# An antibody Fv against a Kribbella peptidase inhibitor

Let's begin with the surface our antibody covers. The target is a peptidase inhibitor family I36 protein from Kribbella, and the site takes in several strands, their adjoining loops and a short helix. It offers leucines to pack against, backbone groups to pair with, and a scattering of charges.

Here is the target: MQLIRTLAVTAAVGSVVAGLGTIPAQAATGYARCPANRFCVFTGTNGSGVMAYFNDANDPNLGDTSGPRGMNNNIESIWNRRGDEWGLYNDANYKGGLTLILAGAKGNIEARYRNLATSVQDLRA

And here is the starting Fv: VH: QVQLVQSGAEVKKPGASVKVSCKVSGYTFRYLYIHWVRQAPGKGLEWMGGFLPRFRRTIYAQKFQGRVTMTEDTSTDTAYMELSSLRSEDTAVYYCATEDIVKLERPPDYPWGRGTLVTVSS VL: QSALTQPPSASGSPGQSVTISCTGTSSDNGGKTFVSWYQQHPGKAPKLMIYEDDKRPSGVPDRFSGSKSGNTASLTVSGLQAEDEADYYCSSFDPNTDYTVFGTGTKVTVL

Co-folded model of the target and the binder:
């Protein structure tokens, strides 16, 4: 089982950057933090806030201590850089389907479905 | 664009069942949440329930629990609503309506079928 | 299933404003709900005019506006035109349960 990783606040190192013809994405905020071939979730809109990502390991409970910190009931945007569909669910253990996230999809979850997801599942296309 | 074509009007006797169809085109059927809403003549809209094919989830309004069944045929991209033990007060126009279960921000596309009149009379 | 309460009718002259209330939007589950408004002309299917309390779909004129305060939502039609004569329904959606409740409906007459 692949470990679920929260990209802990990888601050753009302010001191780096400003004037550097820089390494962009990793130091930046937003969607650019999402690695290739990962399903990324964000606690803010437009790829803002805390990011977590998944490869092919589901998370039956975002709120338990083995899940990414701060993601339970807190997902507002996504970028699915994987080739498969993902389901977001209101309840643990993939119950209470909220939304389908298509392969390649990027954007904000509709307001009425934000901050509800408690589990995520790779649905295999 | 999503298009919904409903089956034609039906006349039924009390105690019978009716099965209304809603054929979907112009979008991937399994990505839809399909609602059924009825409207008795001169009356308001009444939600009967909904069905999410992708998640295999059905929600029935309490009033219709036990009399309604919502199903689908993915080979023809068609949703069905069956209402049993019909009474005269079940005379109504029955609408299907859809919304996308892909819940990313974009302009909403909540198309409705044209409705199916079901008349229950002796 | 409970219906949301709307006035049975409302009227105004061309160019005036009409506001329709919809009460009970914090509904049976006590949770956050989202209000939509539908316009229905005779013999036609309903058309979405407002979603998520106050947002307009593409193609809906900005003279249609929605608001919500407490458990009462409102639809305002400003600059009233003859084609606005129709029935209007609110609905309340609970994203935790996927349950929907419609309002009782309001007939808007343009005088």
């Amino acid at each position: 089982m692949q470990l679920i990783r929260t990209l802990a606040v990888t601050a753009a190192v302010g001191s780096v950057v400003a004037g550097l013809g820089t390494i962009p994405a990793q130091a930046a905020t937003g969607y650019a933090r999402c690695p290739a071939n990962r399903f990324c979730v964000f606690t803010g809109t437009n790829g803002s806030g805390v990011m977590a990502y998944f490869n092919d390991a589901n998370d039956p409970n975002l709120g338990d201590t083995s899940g990414p910190r701060g993601m339970n009931n807190n997902i507002e945007s996504i970028w699915n850089r994987r080739g498969d569909e993902w389901g977001l669910y209101n309840d643990a253990n993939y119950k209470g389907g909220l939304t389908l996230i298509l392969a390649g999809a990027k954007g904000n979850i509709e307001a009425r479905y934000r901050n509800l997801a408690t589990s995520v599942q790779d649905l295999r296309a | 664009q999503v298009q919904l074509v409903q089956s034609g009007a039906e006349v039924k006797k009390p105690g019978a069942s009716v099965k209304v169809s809603c054929k979907v085109s112009g979008y991937t059927f399994r990505y839809l949440y399909i609602h059924w809403v009825r409207q008795a003549p001169g009356k308001g809209l009444e939600w009967m329930g909904g069905f999410l094919p992708r998640f295999r989830r059905t929600i029935y309004a309490q009033k219709f629990q036990g009399r309604v069944t919502m199903t689908e045929d993915t080979s023809t991209d068609t949703a069905y609503m069956e209402l049993s033990s019909l009474r005269s007060e079940d005379t109504a126009v029955y609408y299907c309506a859809t919304e996308d279960i892909v819940k990313l921000e974009r302009p909403p596309d909540y198309p409705w079928g044209r409705g199916t009149l079901v008349t229950v009379s002796s | 299933q409970s219906a949301l309460t709307q006035p049975p009718s409302a009227s105004g002259s061309p160019g005036q404003s009409v506001t329709i209330s919809c009460t009970g939007t914090s509904s049976d589950n006590g949770g956050k709900t989202f209000v939509s408004w539908y316009q229905q002309h005779p013999g036609k299917a309903p058309k979405l005019m407002i979603y998520e309390d106050d947002k307009r779909p593409s193609g809906v004129p900005d003279r249609f506006s929605g608001s919500k305060s407490g458990n009462t939502a409102s639809l305002t039609v400003s600059g009233l035109q003859a084609e606005d004569e129709a029935d209007y329904y609110c609905s309340s959606f609970d994203p935790n349960t996927d349950y929907t409740v419609f309002g009782t409906g309001t007939k808007v007459t343009v005088l």

Residues are numbered sequentially along each chain, without an antibody numbering scheme. Every structure and every effect on binding we discuss is computed by a model, and none is measured.

At the start, heavy CDR3 makes backbone hydrogen bonds with target L100, N108 and E110. Heavy CDR1 and CDR2 gather around target E85, while the light chain covers the helix at target R112 and Y113. We compare each mutant with the running best, beginning with this design.

## 1. Heavy R57T

Predicted binding to the target, given heavy R57T, stays level. The arginine, in CDR2, rests against target G96, whereas the shorter threonine finds no lasting partner. That touch on the loop seems to be worth little here, and we keep the starting design.

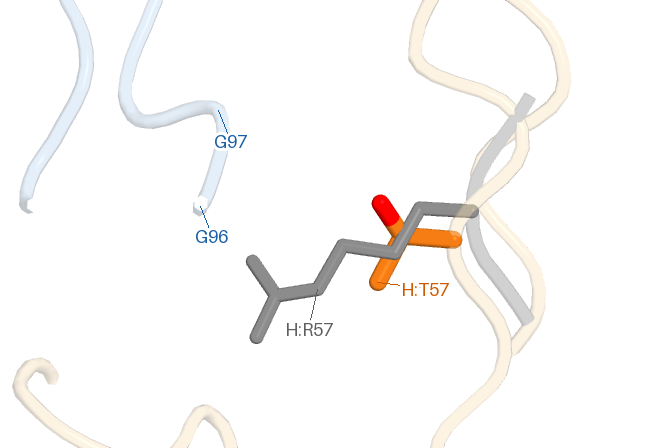
Heavy R57T beside target G96 and G97, with the old side chain in gray, the new one in orange and target residues in blue. Throughout, dashed lines are the polar contacts of just the one model drawn; the description keeps to bonds found in a majority of the models.

## 2. Heavy I101F

Under heavy I101F, predicted affinity goes down sharply. This CDR3 isoleucine lies against target L100, and its backbone hydrogen-bonds to target T99 and L100. With phenylalanine, the antibody cannot be placed reliably, so we have no new contacts to read. Plausibly the ring is too bulky for a spot where the two backbones meet.

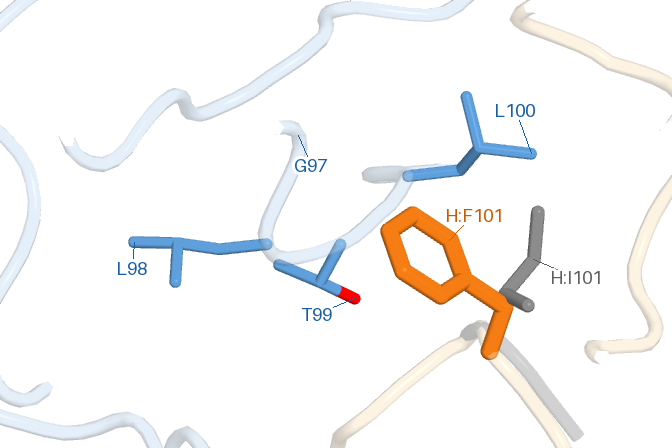
Heavy I101F with the target stretch from G97 to L100.

## 3. Heavy R54Y

The binder is altered by heavy R54Y, and its modelled grip stays about as it was. In CDR2, arginine forms a salt bridge with target E85 and touches target L123. Tyrosine hydrogen-bonds to that glutamate instead and adds packing against target L100. Elsewhere, light N96 gains target N90, while heavy F55 and light P95 give up some packing. The exchanges may simply cancel, and arginine stays.

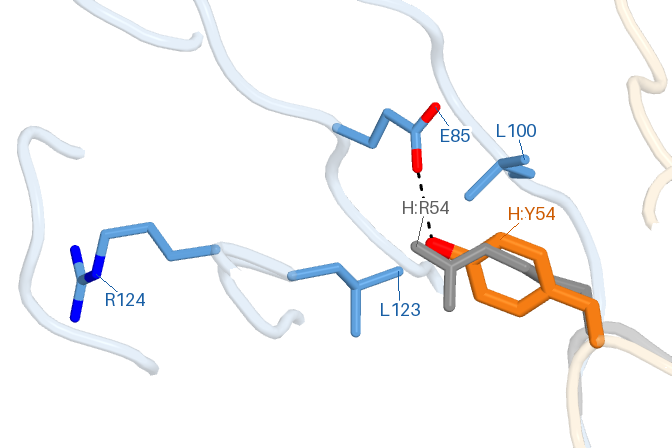
Heavy R54Y among target E85, L100, L123 and R124.

## 4. Heavy K103L

Our summary for heavy K103L is a neutral change in predicted binding. The CDR3 lysine lies along target T99, E110 and Y113 and pairs with the backbone of target E110, but its charge sits near target R112. Leucine only grazes the surface. Perhaps relief from that repulsion offsets the lost contacts. We continue with lysine.

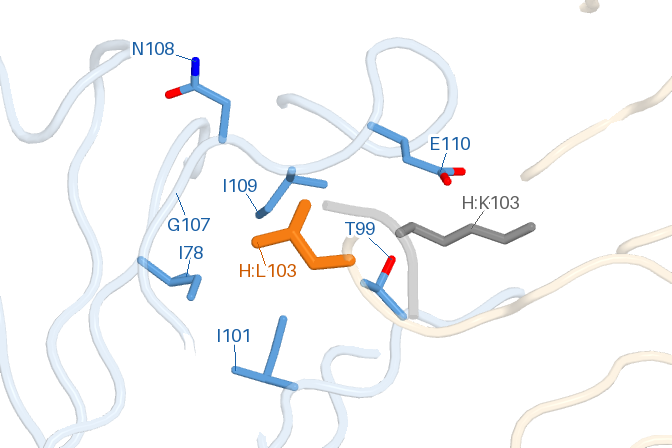
Heavy K103L near target I78, T99, I101 and G107 through E110.

## 5. Heavy R54I

On this prediction, heavy R54I would make binding essentially no different. Isoleucine gives up the salt bridge to target E85 and the contact with target L123, settling against target L100. In this background, hydrophobic packing can apparently stand in for the charge pair, though with no gain to carry forward.

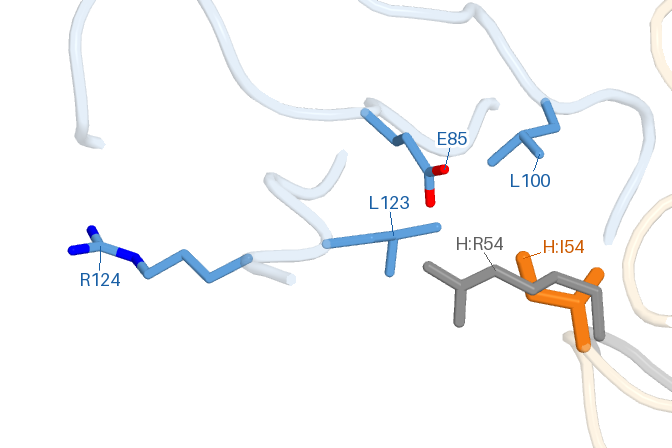
Heavy R54I with target E85, L100, L123 and R124.

## 6. Heavy Y110W

Heavy Y110W appears inconsequential for computed binding. The CDR3 tyrosine hydrogen-bonds to target R112, while tryptophan, lacking the hydroxyl, makes no consistent contact. That bond seems dispensable, possibly because heavy E99 already holds the same arginine in a salt bridge. The running best is unchanged.

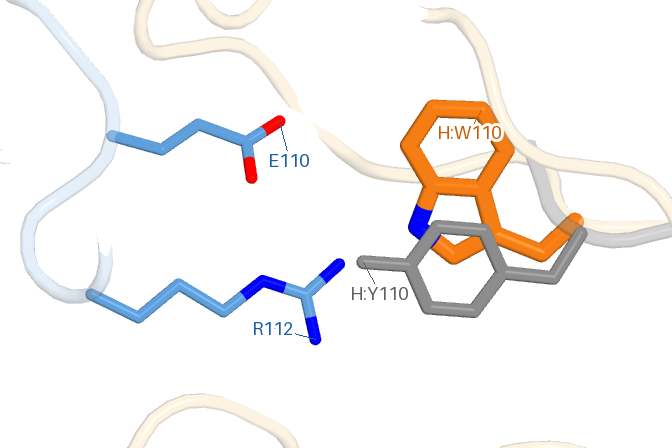
Heavy Y110W beside target E110 and R112.

## 7. Heavy Y31R

Given heavy Y31R, modelled binding stays level. The CDR1 tyrosine hydrogen-bonds to target E85 and covers target L100 and L102. Arginine makes a salt bridge with the glutamate and still reaches both leucines. Each side chain offers a polar tip on a nonpolar stem, which may make them interchangeable here. We stay with tyrosine.

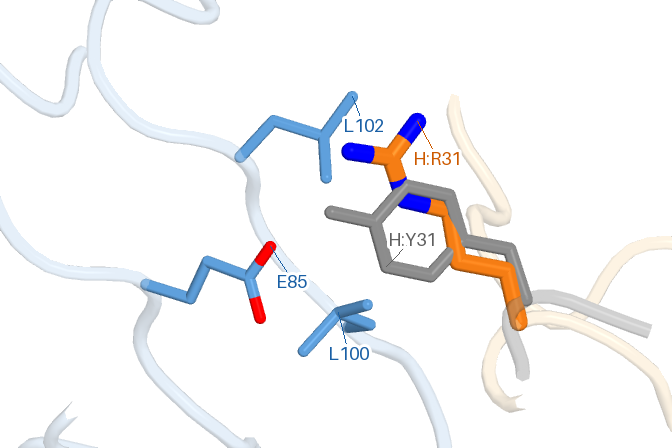
Heavy Y31R with target E85, L100 and L102.

## 8. Heavy I101L

Under heavy I101L, predicted affinity goes up. Leucine keeps the packing and backbone pairing with target L100, loses the hydrogen bond to target T99, and now reaches target L98. Nearby, heavy F55 shifts from target Y89, G97 and T99 onto target L98 and L123, and heavy R57 bonds to the backbone of target G96.

Moving the side chain's branch one carbon outward seems to improve the fit among the target's leucines. This mutant becomes the running best.

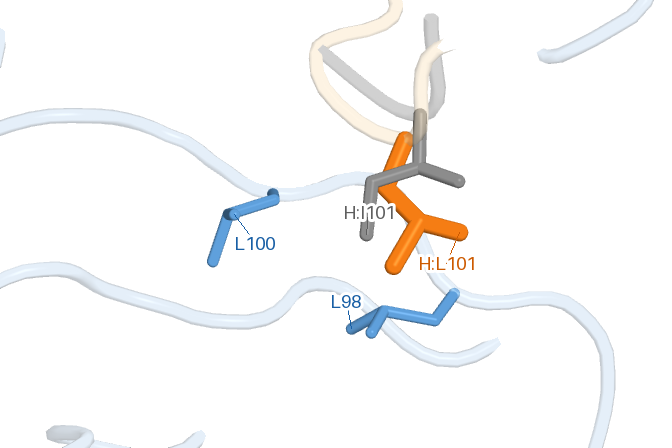
Heavy I101L beside target L98 and L100.

## 9. Heavy R54L

Now the binder is altered by heavy R54L, and its predicted grip loosens. In the running best, arginine pairs with target E85 and bonds to the backbone of target L123. Leucine only rests on target L100, and the recently gained contacts of heavy F55 and R57 disappear.

Remember that tyrosine and isoleucine lose the salt bridge at no evident cost, so that loss alone cannot be the explanation. Arginine may matter more once heavy L101 is present, and we keep it.

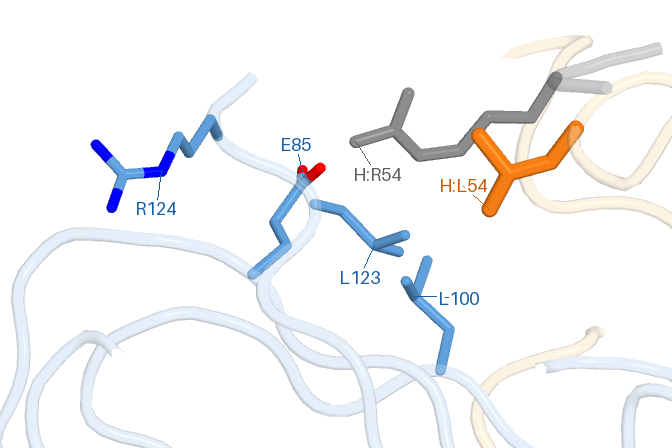
Heavy R54L among target E85, L100, L123 and R124.

## 10. Heavy K103P

The summary for heavy K103P is a large predicted setback. Lysine shares a backbone hydrogen bond with target E110, and with proline no trustworthy arrangement of the complex emerges. Proline lacks an amide hydrogen and restricts the backbone's shape. Since leucine is tolerated earlier with little contact, a distorted CDR3 is the likelier cause.

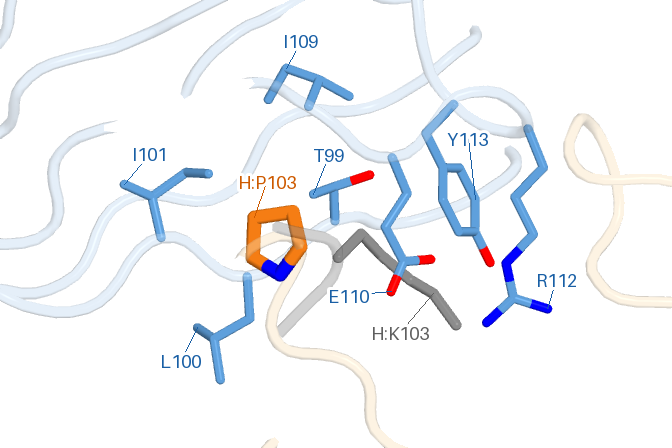
Heavy K103P with target T99 through I101, I109, E110, R112 and Y113.

## 11. Heavy V102L

On this prediction, heavy V102L would make binding weaker. Both side chains sit against target L100 and L102, so the direct contacts don't explain the result. However, neighbouring heavy L101 loses target L98, and light D98 loses a hydrogen bond to target Y113. The larger residue may nudge CDR3 out of position, and valine stays.

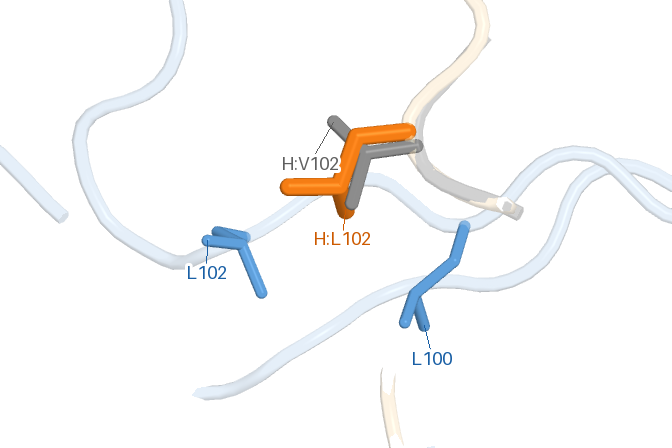
Heavy V102L next to target L100 and L102.

## 12. Light F93M

Light F93M appears beneficial to modelled binding. In light CDR3, phenylalanine and methionine both lean on target R112 and Y113, so the contacts leave the gain unexplained. A flexible chain might follow the helix surface better than a rigid ring does. The running best now carries light F93M along with heavy I101L.

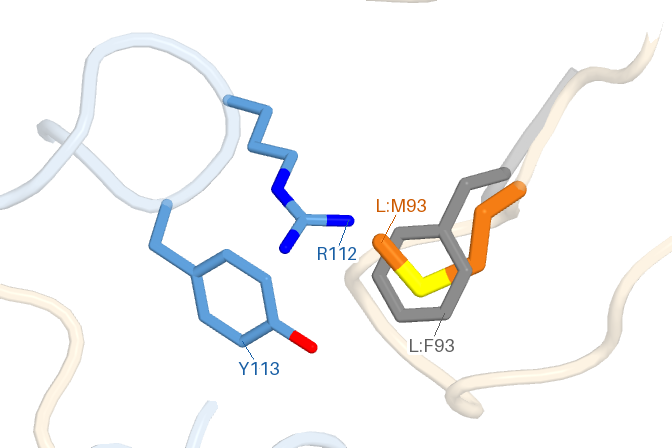
Light F93M beside target R112 and Y113.

## 13. Heavy L101V

Predicted binding, given heavy L101V, drops steeply. Valine retains target L100 and recovers the backbone hydrogen bond to target T99, but neither it nor heavy F55 reaches target L98. Light M93 also loses target Y113.

Notice that valine makes the same contacts as the original isoleucine, and both branch right beside the backbone. With phenylalanine also faring badly, this position seems to need leucine's reach without a ring's bulk. We keep leucine.

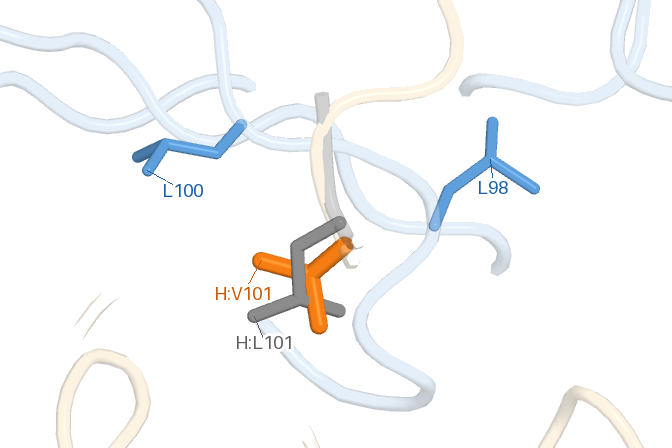
Heavy L101V with target L98 and L100.

## 14. Light T97S

Under light T97S, expected affinity goes down. This CDR3 threonine only brushes target G97, and serine holds no stable contact, which hardly accounts for the loss. Threonine's methyl group might help shape the loop, but that is a guess. Threonine stays.

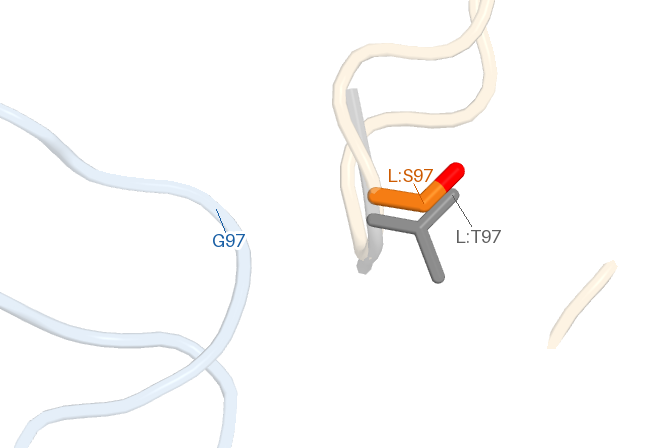
Light T97S near target G97.

## 15. Heavy K103R

The binder is altered by heavy K103R, and its computed grip tightens. Arginine preserves lysine's packing against target T99, E110 and Y113, along with the backbone pairing. It also adds hydrogen bonds to target Y113 and the backbone of target L98, as its broad guanidinium group is well suited to do.

These bonds seem to outweigh the continued closeness of target R112 and some packing lost by heavy L101 and light P95. We carry this substitution forward.

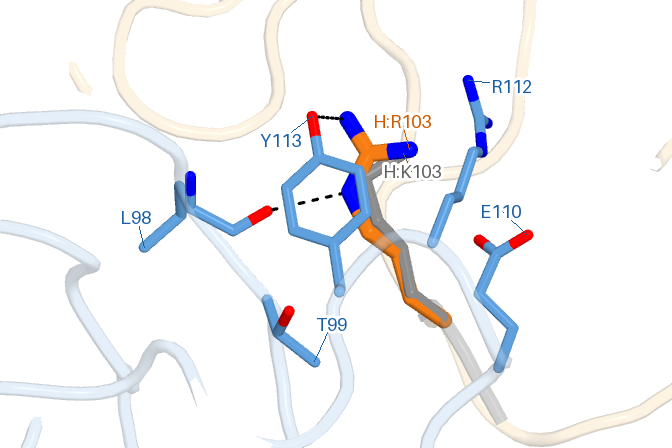
Heavy K103R among target L98, T99, E110, R112 and Y113.

## What this target wants from a binder

The overall best design combines heavy I101L/K103R with light F93M. It is predicted to bind far better than the start, and its interface is modelled with confidence.

Here is its sequence: VH: QVQLVQSGAEVKKPGASVKVSCKVSGYTFRYLYIHWVRQAPGKGLEWMGGFLPRFRRTIYAQKFQGRVTMTEDTSTDTAYMELSSLRSEDTAVYYCATEDLVRLERPPDYPWGRGTLVTVSS VL: QSALTQPPSASGSPGQSVTISCTGTSSDNGGKTFVSWYQQHPGKAPKLMIYEDDKRPSGVPDRFSGSKSGNTASLTVSGLQAEDEADYYCSSMDPNTDYTVFGTGTKVTVL

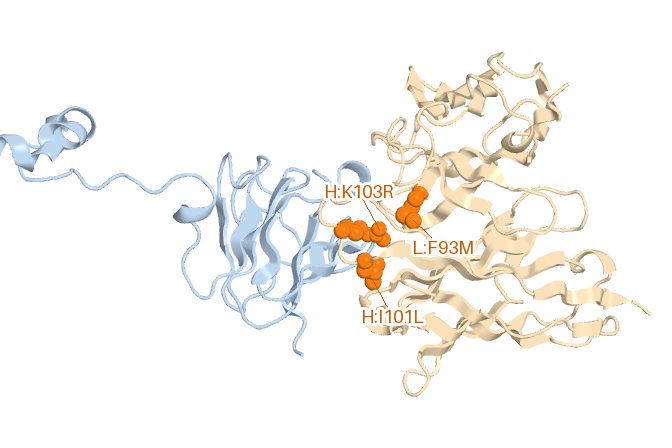
The whole final complex, with the target in pale blue, the binder in pale orange, and heavy I101L/K103R and light F93M as orange spheres.

So what do the predictions favor? At the centre, they favor a heavy CDR3 that pairs its backbone with target L100, N108 and E110. It does best with leucine at heavy 101 to reach target L98, a compact valine at heavy 102, and arginine at heavy 103 to link target L98 and Y113. Heavy L104 packs against target I78 and I109, and heavy E99 and E105 pair with target R112 and R114 respectively, though these binder positions go untested.

Around that centre, the predictions favor a flexible, nonpolar methionine at light 93 against target Y113, and threonine at light 97. The best design keeps polar partners for target E85 at heavy 30, 31 and 54, and a hydrophobic ring at heavy 55. Heavy 31, 57 and 110 each tolerate the substitution tried in the starting design.

The predictions argue against a ring or a short side chain at heavy 101, leucine at heavy 102, proline at heavy 103 and serine at light 97. They also disfavor leucine at heavy 54 once heavy L101 is in place, so a position that looks forgiving deserves another look when the interface around it shifts.